Interviewer: The target is a carboxypeptidase-like regulatory domain-containing protein from Bacteroidota.

Target sequence: MNKLSITLILFLISIGNLYSQERMIKGRVIAENLEILPFASIMVNDTIEVGKPDVNGYFQINVPVSEQKIIFICVGFEVTHLSLDEKCNEVEVIMMDAVTYDFITLKRVDKLRKKRFNNLSKLHKEAFKKGIFKTDKACYKQEFIPYYKKK

Starting binder sequence: MKRLIIRIYKSPEMKESLADIHRKVNDVLMAIEGLKFLNQRSSEDEKGRLVFVLEYAAEDPEEVVEGLKSLGLEDIIEVEIEQ

Designer: Every structure and binding effect here is a computed prediction, with no experimental measurement behind it.

Interviewer: Can I order the binder's Ala19 to Leu without losing binding?

Designer: No, predicted binding drops sharply. Ala19, in the first helix, rests against the target's Val79, and with leucine no reliable pose emerges. The space may suit only a small side chain. The starting design remains the reference.

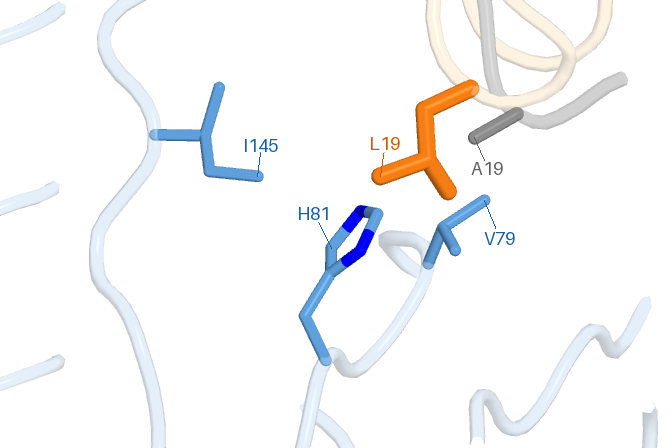
Ala19 to Leu, overlaid on the earlier pose near target Val79, His81 and Ile145, with the old side chain gray, the new orange and target residues blue. Throughout, dashed lines are the polar contacts of just the one model drawn; a bond that most other predictions lack is treated as absent in the text.

Interviewer: Does Asn39 to Asp weaken or strengthen the binder's grip?

Designer: Neither, the predicted grip is essentially unchanged. Both residues, on the second strand, only graze the target's Phe39, so the added charge probably matters little. The reference keeps asparagine.

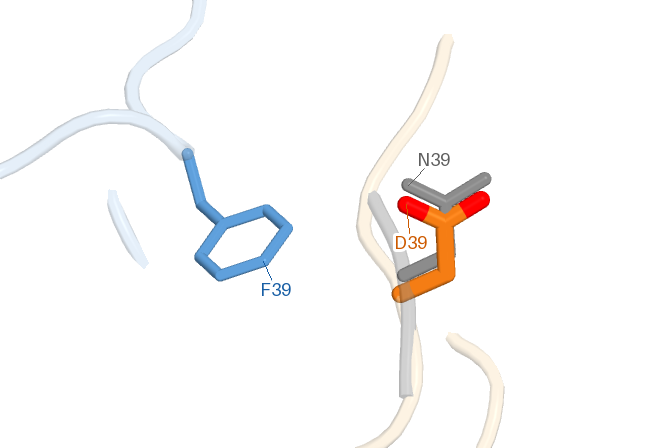
Asn39 to Asp beside target Phe39.

Interviewer: Is Arg23 to Asp expected to increase affinity?

Designer: No, a decrease is expected. Arg23 reaches from the first helix to the target's Tyr147, and the aspartate mutant has no dependable pose. A short, negative side chain is probably a poor substitute for a long, positive one against an aromatic ring.

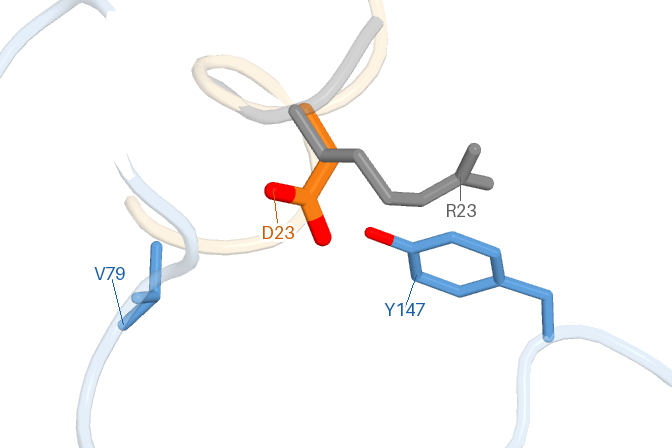
Arg23 to Asp near target Val79 and Tyr147.

Interviewer: Can I order Ser42 to Ala and keep binding?

Designer: No, binding is predicted to drop. Ser42, on the second strand, hydrogen-bonds to the target's Glu49. Alanine lacks the hydroxyl for that bond, which may be why its placement on the target becomes uncertain.

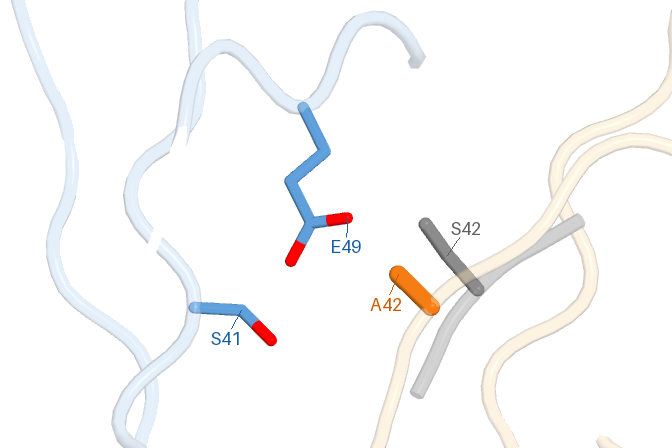
Ser42 to Ala near target Ser41 and Glu49.

Interviewer: Does His22 to Phe weaken or strengthen the grip?

Designer: It strengthens the predicted grip greatly. From the first helix, histidine touches the target's Ile73, while phenylalanine also covers Cys74 and Val75. A nonpolar ring seems better matched to this hydrophobic patch. Elsewhere, the binder's Lys10 trades its salt bridge with target Asp46 for simple packing, and Pro12 replaces Leu50 against target Thr47. This mutant becomes the reference.

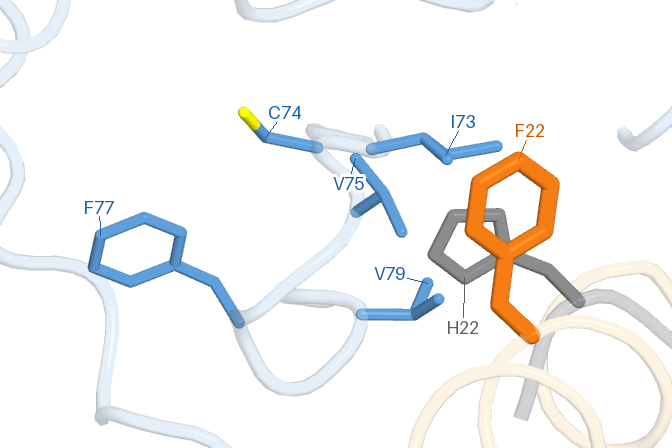
His22 to Phe among target Ile73, Cys74, Val75, Phe77 and Val79.

Interviewer: Is Gln40 to Arg expected to raise affinity?

Designer: No, a large decrease is expected. Gln40, on the second strand, hydrogen-bonds to the target's Ser41 and the backbone of its Phe39, Ile73 and Val75, and lies against Cys74. Arginine gives no trustworthy pose. Glutamine's amide both donates and accepts hydrogen bonds, a role the bulkier, donor-only arginine side chain probably cannot fill.

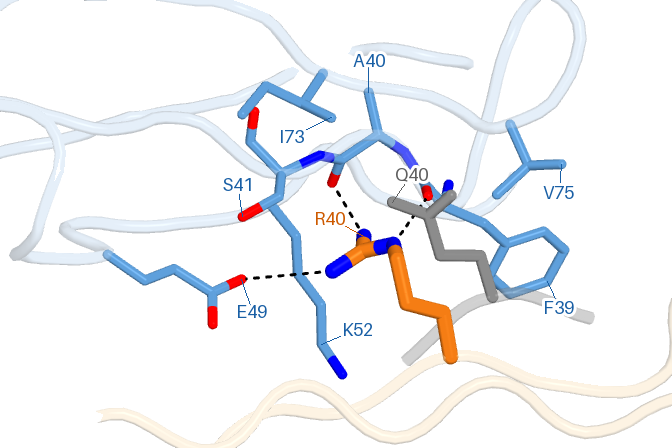
Gln40 to Arg among target Phe39, Ser41, Ile73 and Val75.

Interviewer: Can I order Leu18 to Ile without losing binding?

Designer: Yes, predicted binding holds steady. At this first-helix position, isoleucine keeps leucine's packing against the target's Asp46 and Ile73, though the backbone hydrogen bond to Asp46 disappears. Similar size and hydrophobicity seem sufficient. Leucine stays in the reference.

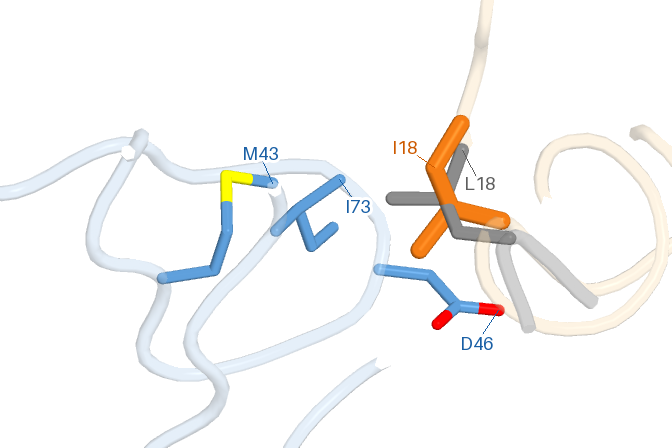
Leu18 to Ile near target Met43, Asp46 and Ile73.

Interviewer: What does Gln40 to Asp do to the grip?

Designer: It weakens the predicted grip severely, leaving no convincing pose. Aspartate is shorter and cannot donate hydrogen bonds from its charged side chain, so it probably cannot reproduce glutamine's bonds to the target backbone.

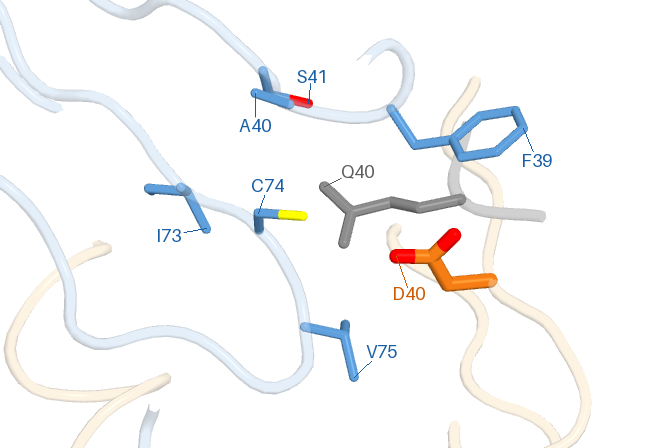
Gln40 to Asp among target Phe39, Ser41, Ile73 and Val75.

Interviewer: Is Phe22 to Met expected to increase affinity?

Designer: No, a large decrease is expected. Methionine keeps the target's Ile73 but loses Cys74 and Val75, and the return of the binder's Lys10 salt bridge does not compensate. Taken with histidine, this suggests the patch favors a broad, nonpolar ring, and that hydrophobicity alone is not enough.

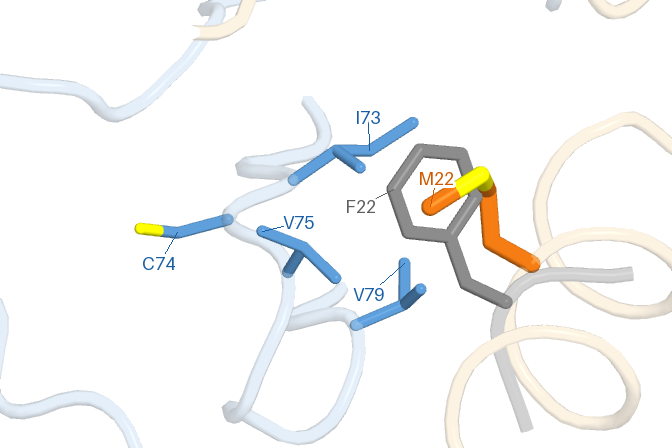
Phe22 to Met beside target Ile73, Cys74, Val75 and Val79.

Interviewer: Can I order Gln40 to Thr and keep binding?

Designer: No, predicted binding falls steeply, with no reliable pose. Threonine is neutral and polar like glutamine, but its short, branched side chain probably cannot span the same target partners. Reach appears to matter alongside polarity.

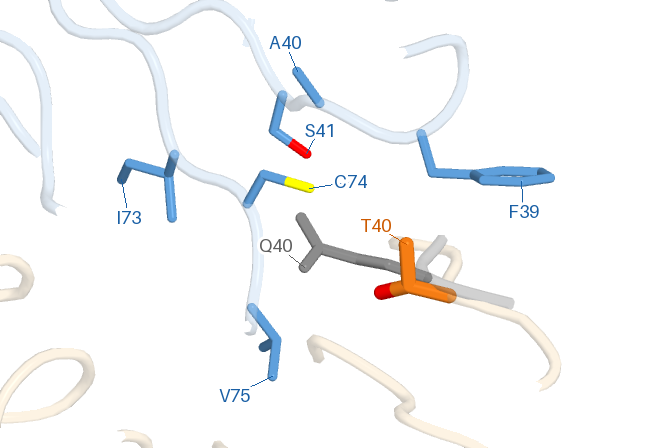
Gln40 to Thr among target Phe39, Ser41, Ile73 and Val75.

Interviewer: Does Arg23 to Gln weaken or strengthen the grip?

Designer: It weakens the predicted grip greatly. Glutamine still touches the target's Tyr147, but among other shifts, the binder's Asn26 stops packing against target Gly76 and Ala98. Since aspartate also fares worse, arginine's length or positive charge may help seat the helix, though the contacts do not settle which.

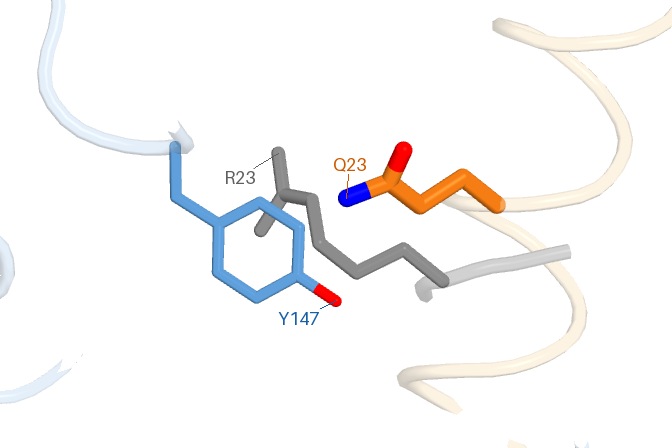
Arg23 to Gln beside target Tyr147.

Interviewer: Is Ser11 to Ile expected to improve affinity?

Designer: No, no real change is expected. This loop serine only brushes the target's Thr47, and isoleucine finds no lasting partner. A few other contacts fade, including binder Leu18's backbone bond to target Asp46, with no evident cost. Serine stays.

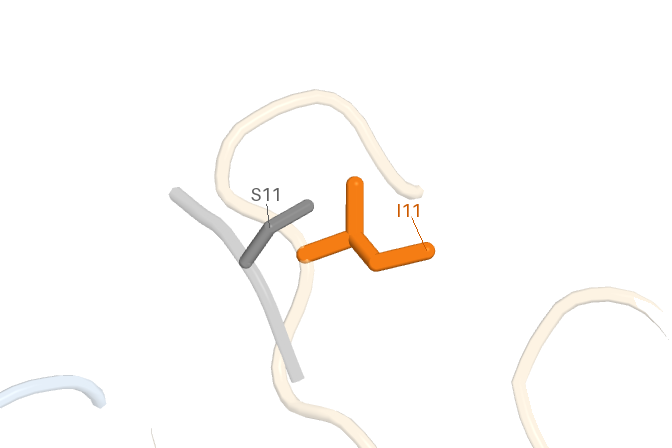
Ser11 to Ile, with no target residue close enough to show.

Interviewer: Can I order Leu18 to Tyr without losing binding?

Designer: No, predicted binding drops sharply, and the pose becomes uncertain. Leucine and isoleucine both fit against the target's Asp46 and Ile73, so tyrosine's large ring may simply be too much for that space.

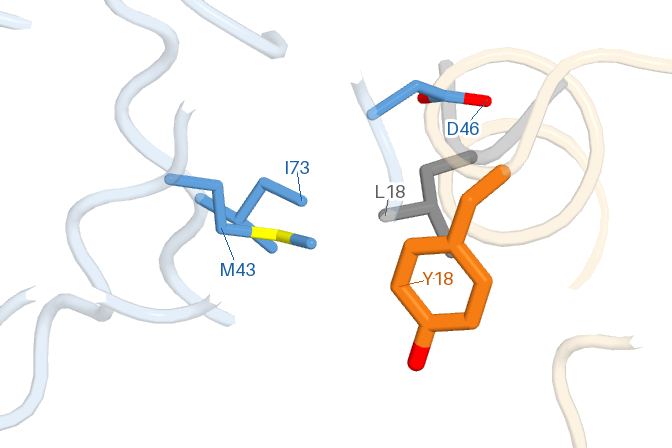
Leu18 to Tyr near target Met43, Asp46 and Ile73.

Interviewer: Does Leu18 to Pro weaken or strengthen the grip?

Designer: It weakens the predicted grip greatly. Proline still touches the target's Asp46 and Ile73, but the backbone bond to Asp46 goes, as does binder Lys10's contact there. Isoleucine loses that bond without penalty, so the likelier cause is that proline strains the helix or fills the space poorly.

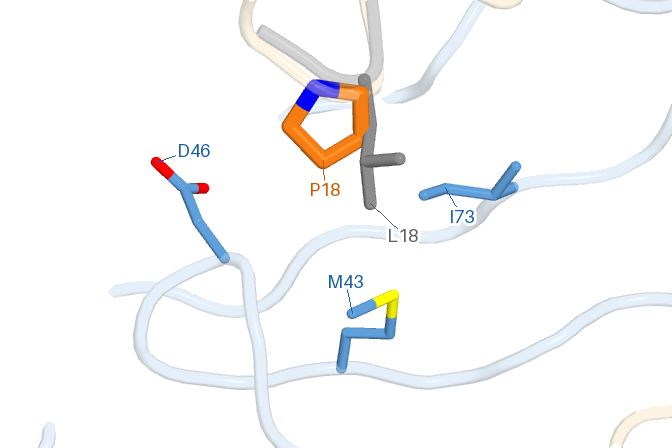
Leu18 to Pro near target Met43, Asp46 and Ile73.

Interviewer: Is Ser42 to Thr expected to increase affinity?

Designer: Yes, an increase is expected. Threonine keeps the hydrogen bond to the target's Glu49 and also packs against it. Its extra methyl probably adds contact, and its branching suits a strand. This mutant becomes the reference, carrying Phe22 and Thr42.

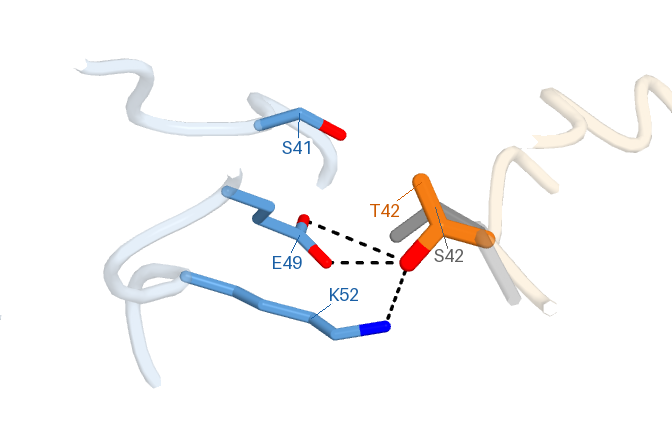
Ser42 to Thr near target Ser41, Glu49 and Lys52.

Interviewer: With Thr42 present, can I order Gln40 to Arg and keep binding?

Designer: No, predicted binding again falls steeply. The binder takes a different pose, with arginine against the target's Phe77 and forming a salt bridge with Asp97. Those contacts apparently cannot replace glutamine's hydrogen-bond network.

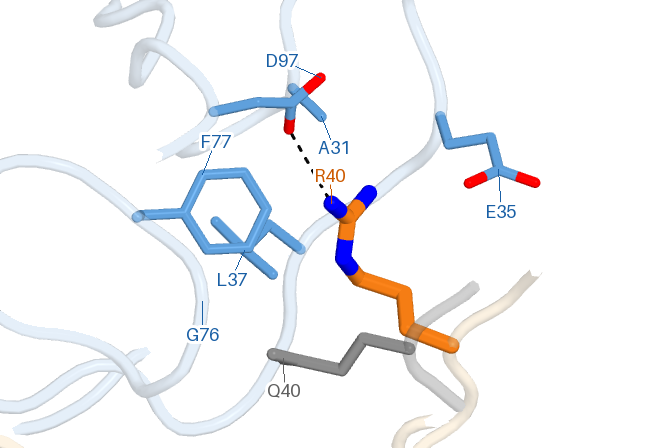
Gln40 to Arg, with the old binder overlaid on the new pose, near target Gly76, Phe77 and Asp97.

Interviewer: Does Asn26 to Val weaken or strengthen the grip?

Designer: It weakens the predicted grip greatly. Asn26, in the first helix, hydrogen-bonds to the backbone of the target's Gly76 and Phe77 and packs against Gly76 and Ala98. Valine makes neither bond and only skims Val75, Gly76 and Ala98. This stretch of target backbone seems to need a polar partner.

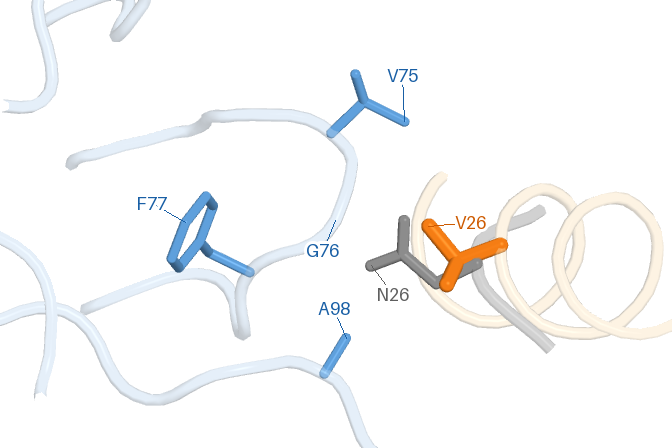
Asn26 to Val beside target Val75, Gly76, Phe77 and Ala98.

Interviewer: Is Leu38 to Trp expected to raise affinity?

Designer: No, essentially no change is expected. Both second-strand residues have only marginal contact with the target's Phe39, so the extra bulk seems to go unused. Leucine stays.

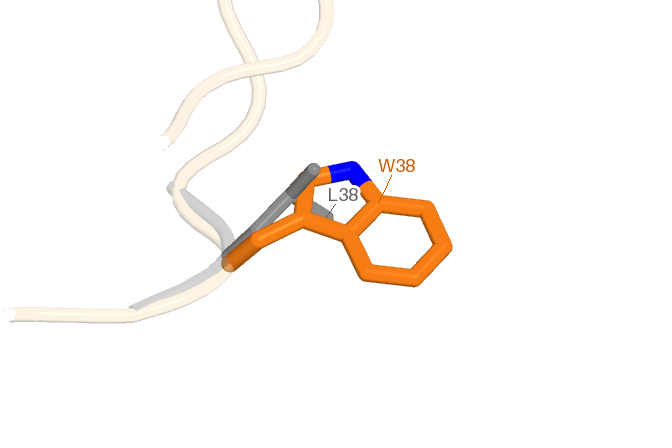
Leu38 to Trp, with no target residue close enough to show.

Interviewer: Can I order Ser11 to Asn without losing binding?

Designer: Yes, predicted binding holds steady. Serine's faint touch on the target's Thr47 gives way to no persistent contact. As with isoleucine, this loop position seems to contribute little, and the reference keeps serine.

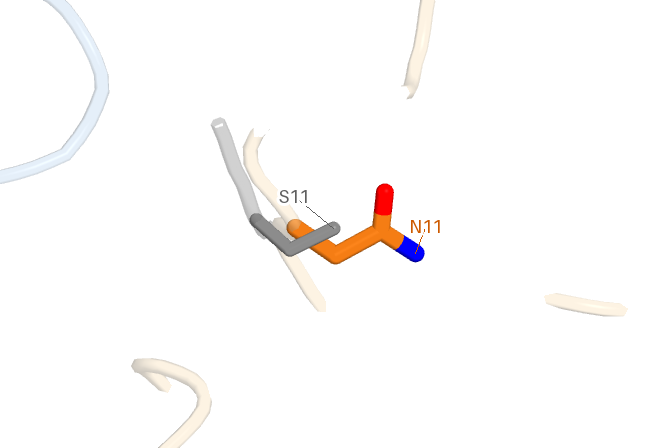
Ser11 to Asn, with no target residue close enough to show.

Interviewer: Which design comes out best overall?

Designer: The one carrying His22 to Phe and Ser42 to Thr. It is predicted to bind far better than the start, and its interface is modelled with confidence.

Final binder sequence: MKRLIIRIYKSPEMKESLADIFRKVNDVLMAIEGLKFLNQRTSEDEKGRLVFVLEYAAEDPEEVVEGLKSLGLEDIIEVEIEQ

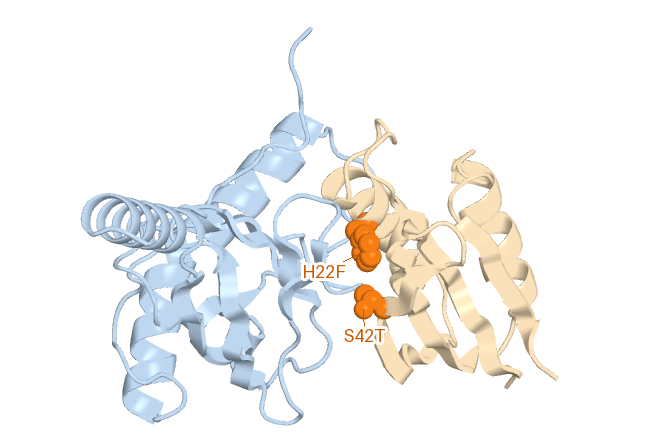
The final complex, with the target pale blue, the binder pale orange and the substituted side chains as orange spheres.

Interviewer: What does this target want from a binder?

Designer: The predictions favor nonpolar cover for the target's Ile73 and Val75, flanked by precise hydrogen bonds. On the binder's first helix, that means phenylalanine at 22, leucine or isoleucine at 18, and a small residue at 19 against target Val79. Arginine at 23 meets target Tyr147, and asparagine at 26 bonds to the backbone of target Gly76 and Phe77.

On the second strand, they favor glutamine at 40 for its network of bonds, and a hydroxyl at 42, preferably threonine, for target Glu49. The binder's Phe37, Phe52 and Leu54 also cover the hydrophobic patch, though no substitution tests them. Binder positions 11, 38 and 39 tolerate the changes tried but gain nothing.

The predictions argue against extra bulk at binder positions 18 and 19, proline at 18, giving up the phenyl ring at 22 or the arginine at 23, and removing or reshaping the hydrogen-bonding groups at 26 and 40. At 42, they favor adding packing only while the hydroxyl stays.